Engineer: The target is an F-box domain-containing protein from Brassicaceae: MSSPKSSSSESSSPPTSFSSLPFDVALNCWARVSRIHYPTLFLVSKNLRSLIASPELEATRLRIGITEDFVCLDLNKKNPNPSWFILSSTPKQQKLLPIPSFPYQHPKYSTILLVDSLIYIIGGIVNRQRSNRVLILNSLSHQWSSLPNIAPTSSFSSR

The starting minibinder is: LSAEGLVVRVDRENGELTVDVGGRRYIFPIKDSDTEEDFVAYIARAVSLAREERAREERRRRR

Co-folded model of the target and the binder:
């Protein structure tokens, strides 16, 4: 004897998340999210963390013309600490969206490389001396680290 | 996939905006009277021009 499933309308209800979409449609939707929001997505799930790091998403962003670059603003005088931004460009306007600063002295005139999702800031000048540090900015989580590591409780090493 | 970062420096004394990208340096003039929107637009334009020049150089060398 069949039980009717008459208690609710079937399946055509809108999904509450993009995970119910075909993968290529989901990529198109996620590609339109600004990198300024990636720290939130980075924390939501392993799947989202992997997605925002993926080459497929980056290729999709390029294909649809979304342009967002990480920009280090290195001012020479009254602003001794370079600051980081996302340059977000749309057809209507461009914006510099600030991201958290490195909590210690950021070197000037560093070499900058982007590898895999990490921005490496190598060398440069701190207090008129060449720096032997490498700073690392995670472009997905916007978290900072350095090599060698800087321990918060022992911040007296010439800084 | 090559790693590329951007450094933008503002030198108000000399009226210059410098974009470092892919190991190359591009310098653009700026004015003291520029608004914040003008300043952001100059940065975006400078970045676009620097990337176009770098892409053209890459095509010429890889050939």
């Amino acid at each position: 004897m069949s039980s009717p499933k008459s208690s609710s309308s079937e399946s055509s209800s809108p999904p509450t998340s993009f995970s119910s979409l075909p993968f290529d449609v989901a990529l198109n939707c996620w590609a339109r999210v600004s990198r300024i929001h990636y720290p939130t997505l980075f924390l939501v799930s392993k799947n989202l963390r992997s997605l925002i790091a993926s080459p497929e998403l980056e290729a999709t962003r390029l294909r649809i013309g979304i342009t967002e670059d990480f920009v280090c603003l290195d001012l020479n005088k009254k602003n001794p600490n370079p600051s980081w931004f996302i340059l977000s460009s749309t057809p209507k306007q461009q914006k510099l969206l600030p991201i958290p600063s490195f909590p210690y002295q950021h070197p000037k005139y560093s070499t900058i490389l982007l590898v895999d999702s990490l921005i490496y800031i190598i060398g440069g000048i701190v207090n008129r001396q060449r720096s032997n540090r490498v700073l690392i900015l995670n472009s997905l989580s916007h978290q900072w680290s350095s090599l060698p590591n800087i321990a918060p409780t022992s911040s007296f090493s010439s800084r | 996939l090559s790693a590329e970062g951007l450094v933008v420096r503002v030198d108000r004394e000399n009226g210059e905006l410098t974009v470092d990208v892919g190991g190359r340096r591009y310098i653009f003039p700026i004015k003291d009277s520029d608004t914040e929107e003008d300043f952001v637009a100059y940065i975006a334009r400078a970045v676009s021009l620097a990337r176009e020049e770098r892409a053209r150089e890459e095509r010429r060398r890889r050939r």

Analyst: All the structures and binding outcomes here are computed predictions, not laboratory measurements.

Engineer: Take V7S+V40A+V47I+R51L. Binder V7 contacts target C72 and I112; in the binder's helix, V40 meets target Q94, K95 and L96, V47 meets target L87, and R51 forms a salt bridge with target D69. How does this compare with the starting baseline?

Analyst: It is predicted to bind worse, with no reliable placement. Shrinking two valines and removing the salt bridge could each hurt, but their effects can't be separated.

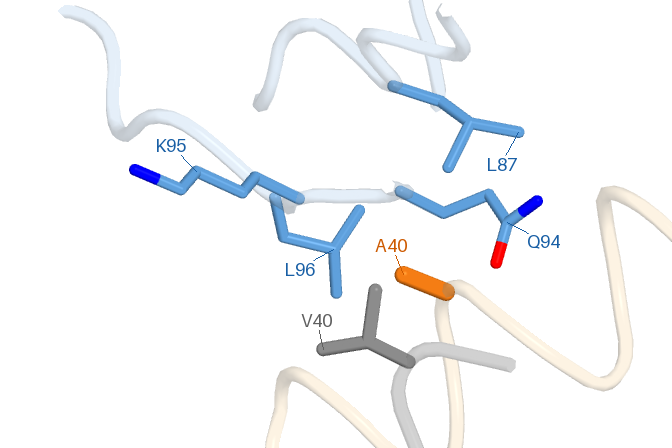
V40A beside target L87, Q94, K95 and L96, with the old side chain gray, the new one orange and target residues blue. Only one of the repeated predictions is pictured each time, with dashes for its possible hydrogen bonds; some don't hold up in repeat predictions, and the text doesn't count them.

Engineer: In L6V+I43L+A44V+V47A, binder L6 starts against target D69, I43 grazes target L87 and L96, and A44 and V47 share target L87. Should I expect binding to change?

Analyst: Expect a change for the worse. The complex is uncertain, though these residues all stay nonpolar, so shape may matter as well as hydrophobicity.

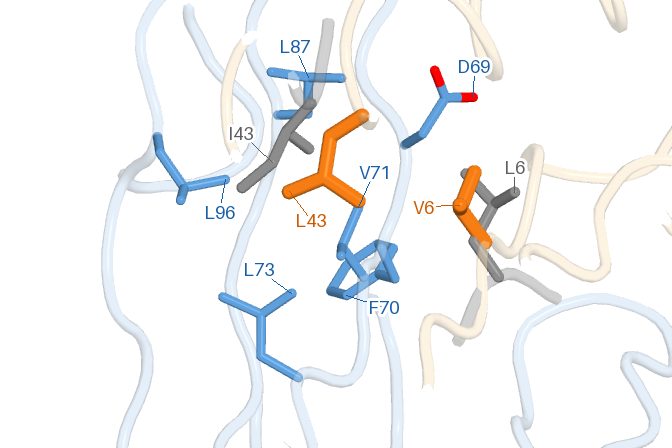
L6V and I43L with target D69, V71, L73, L87 and L96.

Engineer: Would E4D+L6M+V10H+I43F be an upgrade? Besides L6 and I43, it replaces binder E4, which brushes target L114, and V10, which rests on target L75.

Analyst: No, a predicted downgrade, without a dependable pose. Polar histidine may suit a leucine neighbour poorly, or phenylalanine may crowd the helix face.

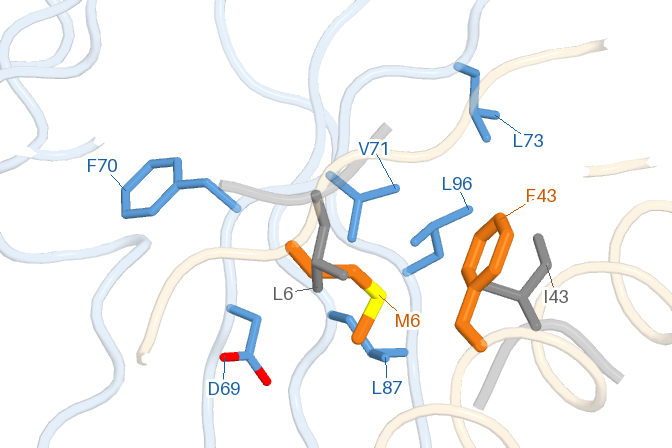
L6M and I43F with target D69, V71, L73, L87 and L96.

Engineer: Binder S2 lightly touches target L114 and A41 target Q94, while A44 sits against target L87 and Q94. Does S2M+A41L+A44I+R51N favour complex formation?

Analyst: The prediction disfavours it and leaves the placement unclear. Added bulk on the helix and the missing charge opposite target D69 are both suspects.

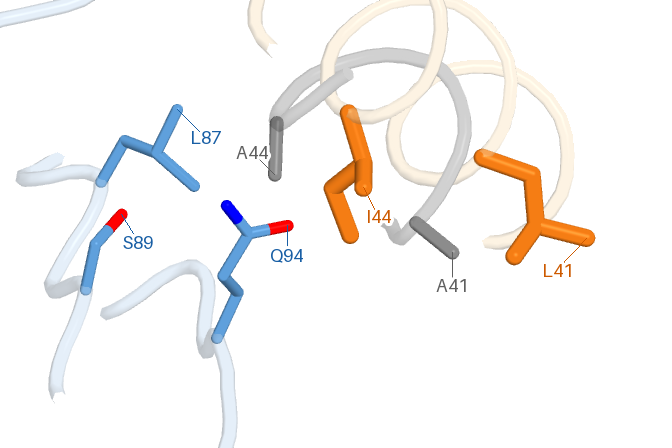
A44I and A41L near target L87, S89 and Q94.

Engineer: Next is E4M+V8I+R9L+R51Y. Binder V8 contacts target V71 and L73, and its backbone hydrogen-bonds to target C72 and D74. Binder R9 lies against target D74 and Y109. Tighter or looser?

Analyst: Looser, as modelled, with no trustworthy pose. Tyrosine cannot keep R51's salt bridge, but the strand substitutions could also be responsible.

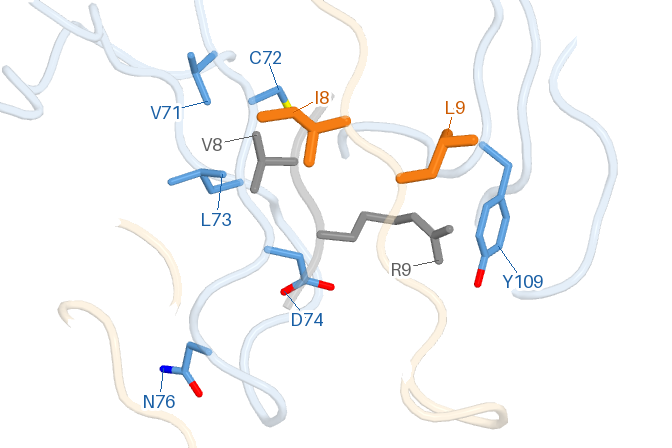
V8I and R9L with target V71, L73, D74 and Y109.

Engineer: Is binding worse or better with just A44V, where the binder faces target L87 and Q94?

Analyst: Worse, by prediction, and this substitution alone makes the pose uncertain. I infer that the helix sits too close for a branched side chain; valine also favours helices less than alanine does.

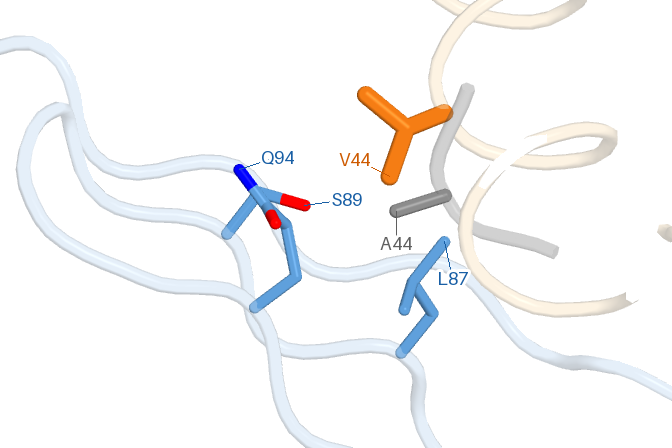
A44V near target L87, S89 and Q94.

Engineer: V7A+V8A+R9K+A44L alters the binder strand along target C72 to D74, plus that same alanine. How does it compare?

Analyst: Predicted binding is worse, and no clear arrangement emerges. Leucine at 44 fits the crowding idea, though trimming both valines also removes hydrophobic surface.

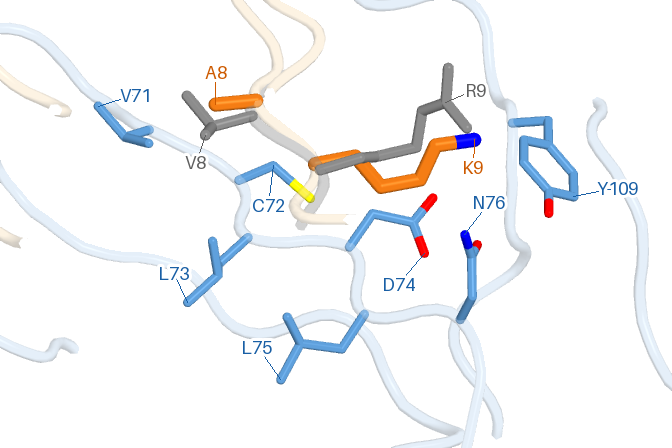
R9K and V8A, overlaid on the earlier pose, with target V71, L73, D74 and Y109.

Engineer: Should I expect R9L by itself, replacing the arginine against target D74 and Y109, to leave binding intact?

Analyst: Expect a large change for the better, making this the baseline. Yet binder L9 has no consistent target contact. The pose shifts: binder L6 now pairs with the backbone of target C72 and D74, and L1 reaches target R35, F70 and L114. Binder V7 leaves target I112, and V8 leaves target V71. Perhaps arginine held the strand in a less favourable register, meaning its alignment along the target strand. R9L was also in an earlier losing variant, so context matters.

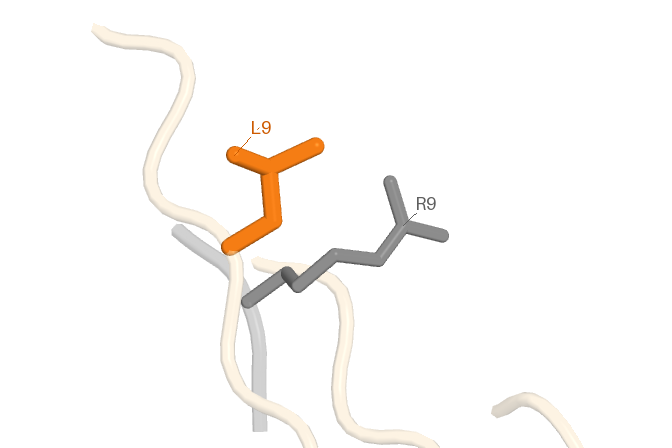
R9L, with the old binder overlaid on the new pose and no target residue near enough to draw.

Engineer: Would L1Q+L6Y+I43D+A44S upgrade that baseline? Binder L1 has those new contacts, L6 touches target V71 and L73, and I43 and A44 face target L87.

Analyst: No, a large predicted downgrade, with no credible pose. Nonpolar residues turn polar, and burying aspartate beside leucines would probably be especially costly.

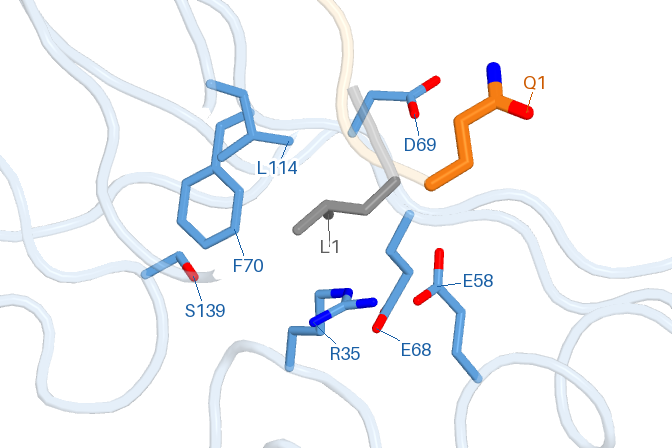
L1Q with target R35, E58, F70 and L114.

Engineer: Binder S2 now hydrogen-bonds to target D69 and pairs with the backbone of target F70. Is the complex favoured by S2P?

Analyst: It is strongly disfavoured in the prediction, and the placement becomes unreliable. Proline has neither a hydroxyl nor a backbone NH, so it likely breaks those bonds.

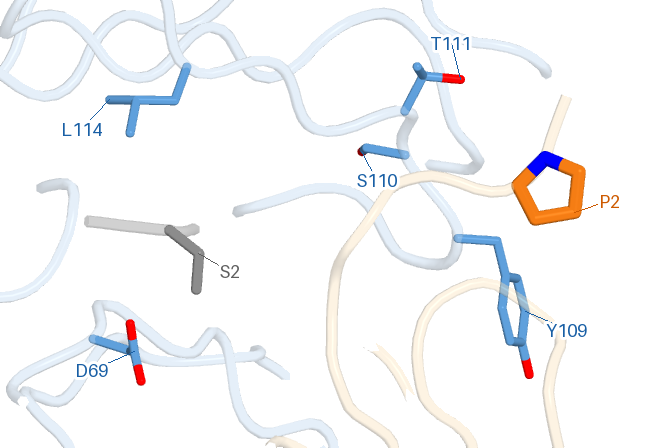
S2P, overlaid on the earlier pose, with target D69, Y109, S110 and L114.

Engineer: Consider L1V+E4K+E37D+R51K. Binder L1 contacts target F70, E4 pairs with the backbone of target F70 and C72, E37 grazes target Q93, and R51 still bridges to target D69. Tighter or looser?

Analyst: Much looser, as computed, with no settled pose. The charge reversal at 4 may hurt, or the shorter replacements may miss their partners.

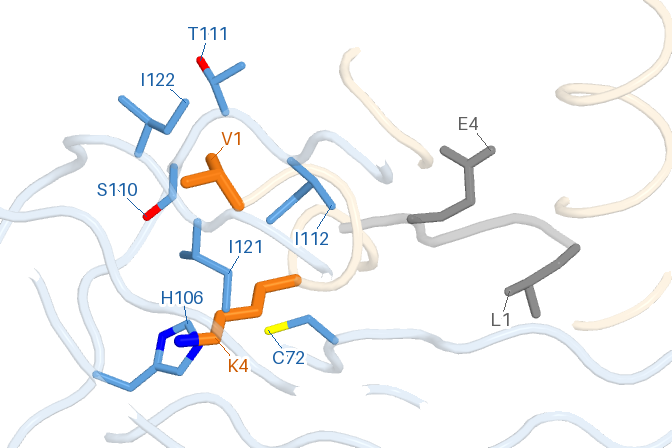
L1V and E4K, overlaid on the earlier pose, with target C72, H106, S110 and I112.

Engineer: E4Q+I43V+A44L+R51L changes that paired glutamate, two binder residues facing target L87, and the salt bridge. Worse or better?

Analyst: Predicted to be far worse, with the complex poorly defined. It again enlarges A44 and removes R51's charge, though neither is isolated here.

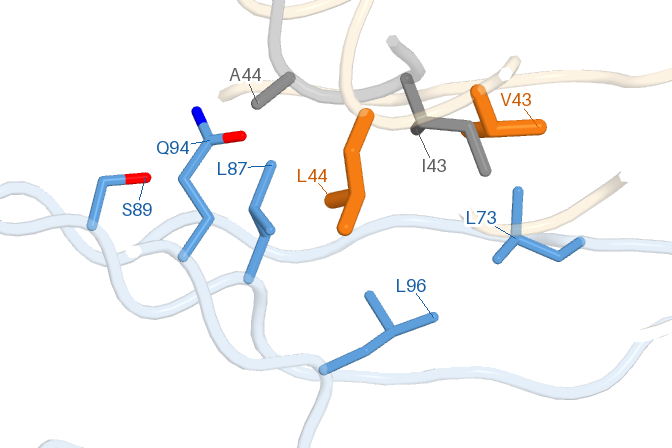
A44L and I43V with target L73, L87, Q94 and L96.

Engineer: How does S2V+A3V+L6Y+V8R compare? Binder S2 bonds to target D69, A3 touches target W84 and I119, L6 meets target V71 and L73, and V8 meets target L73 and L75.

Analyst: It is predicted to bind worse. Binder V2 only brushes target D69, V3 adds target F70, and R8 lies against target D74. Binder Y6 reaches target H106 through S110, hydrogen-bonding to P107 and S110, while binder V7 takes over the pairing with target C72 and D74. These gains apparently don't repay the lost hydrogen bonds and hydrophobic contacts.

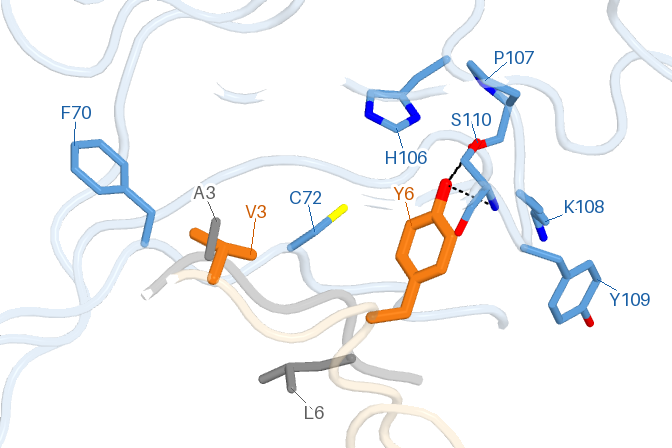
L6Y and A3V with target F70, C72 and H106 through S110.

Engineer: Should I expect L1Y+E4L+V8T+R51I to change binding? The old residues contact target F70 and L114, the target's strand, and target D69.

Analyst: Yes, a change predicted to be much for the worse. In a different pose, binder Y1 has no lasting contact, L4 and I51 merely skim target D69, and T8 skims target I112. Losing both strand pairing and the salt bridge probably explains it.

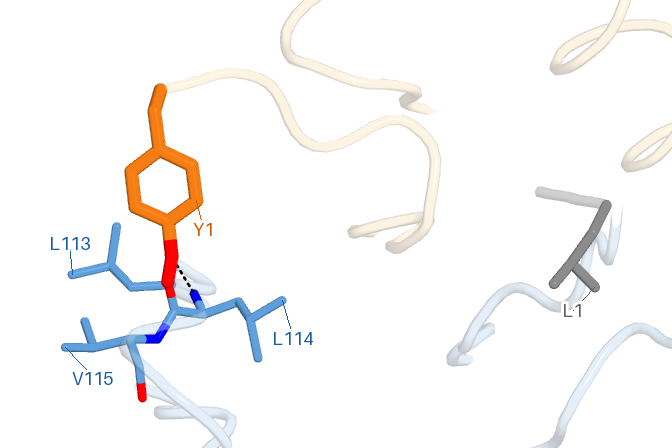
L1Y, with the old binder overlaid on the new pose, near target L113, L114 and V115.

Engineer: Would V8M be an upgrade? That valine touches target L73 and L75 and pairs with the backbone of target D74.

Analyst: No, a predicted downgrade. The binder adopts another pose, with M8 paired to target F70 and C72 instead. Valine's branched, strand-favouring shape may help hold the register.

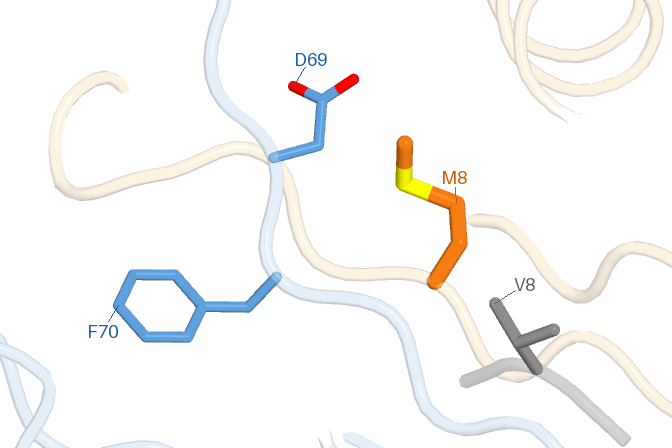
V8M, with the old binder overlaid on the new pose, near target D69 and F70.

Engineer: In E4L+G5L+L9I+E36I, binder E4 starts paired with target F70 and C72, G5 grazes target C72 and I112, and L9 and E36 have no regular contacts. Favoured or disfavoured?

Analyst: Strongly favoured in the prediction, so it becomes the baseline. Binder L5 nestles against target W84, I112, L113 and L114, and L4 contacts target D69 and pairs with target F70. Binder I9 just brushes target D74, and I36 stays clear. The strand slides, with binder S2 now bonding to target E58 and L1 leaving target R35 and F70. Covering that hydrophobic patch, which glycine couldn't do, is a plausible reason, but no substitution is isolated, and E4L also appeared in a losing variant.

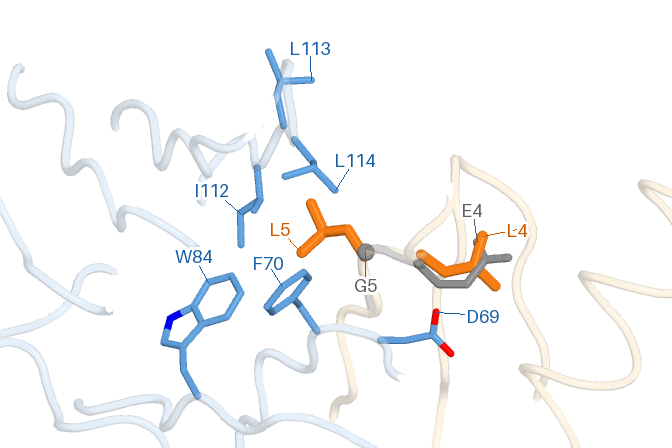
E4L and G5L, with the old binder overlaid on the new pose, beside target D69, F70, W84 and I112 through L114.

Engineer: Binder D20, on the second strand, has no stable target contact. Does D20I bind more tightly or loosely?

Analyst: Neither; predicted binding is about the same, and the baseline stays. Binder L5 gains target I119, but I20 remains off the interface, which probably explains the tolerance.

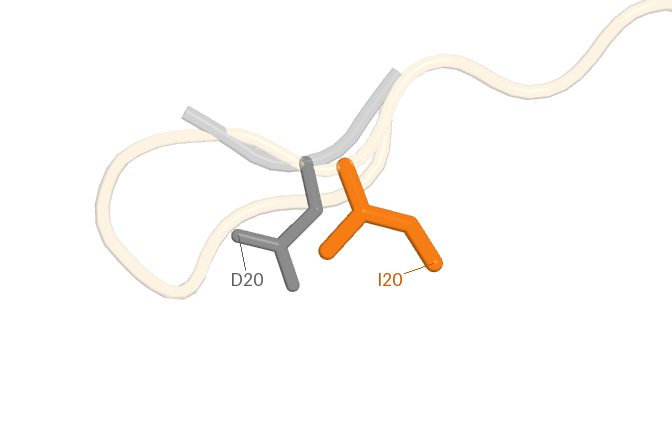
D20I, with no target residue near enough to draw.

Engineer: Binder K31, in a loop, also lacks a consistent target contact. Is K31P worse or better?

Analyst: Far worse, as modelled. P31 stays away from the target, yet the pose shifts: binder L6 moves to target D69, while binder L1, S2 and A3 lose target L114, E58 and F70 respectively. Local contacts don't explain this; proline may distort the loop and so the fold.

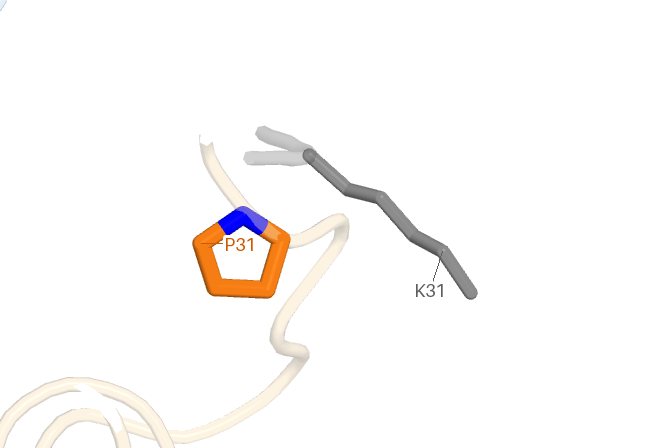
K31P, with the old binder overlaid on the new pose and no target residue near enough to draw.

Engineer: Which design is best overall?

Analyst: The one carrying E4L+G5L+R9I+E36I relative to the start, with a confidently modelled interface and far better predicted binding: LSALLLVVIVDRENGELTVDVGGRRYIFPIKDSDTIEDFVAYIARAVSLAREERAREERRRRR

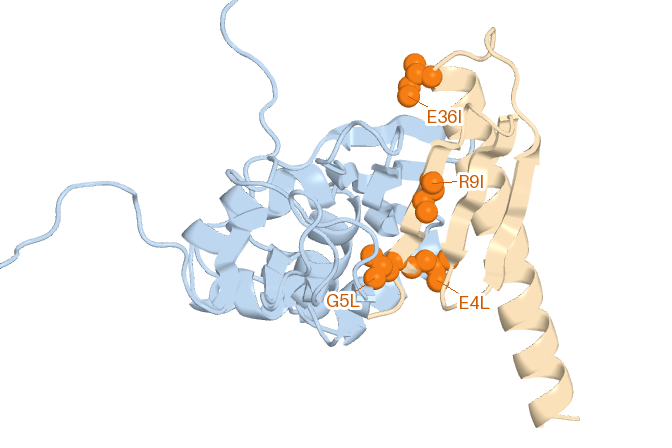
The final complex, with the target pale blue, the binder pale orange and side chains differing from the start as orange spheres.

Engineer: What does this target want from a binder?

Analyst: The predictions favour a strand that pairs with target F70, C72 and D74 through the backbone of binder positions 4, 6, 8 and 10. Its side chains are best hydrophobic: binder L5 in the target patch around W84, I112 and L114, L6 and V8 against target V71, and V10 against target L75. Position 9 does better as leucine than arginine, and is isoleucine in the best design. At the tip, binder L1 contacts target L114 and S2 hydrogen-bonds to target E58.

On the binder's helix, they favour a small A44 between nonpolar V40 and V47, facing target L87, Q94 and L96, with R51 opposite target D69, although R51 is never changed alone. They argue against extra bulk at 44, methionine at 8, and proline at 2 or 31. Because the strand can slide, even a residue that touches nothing on the target can change the predicted binding.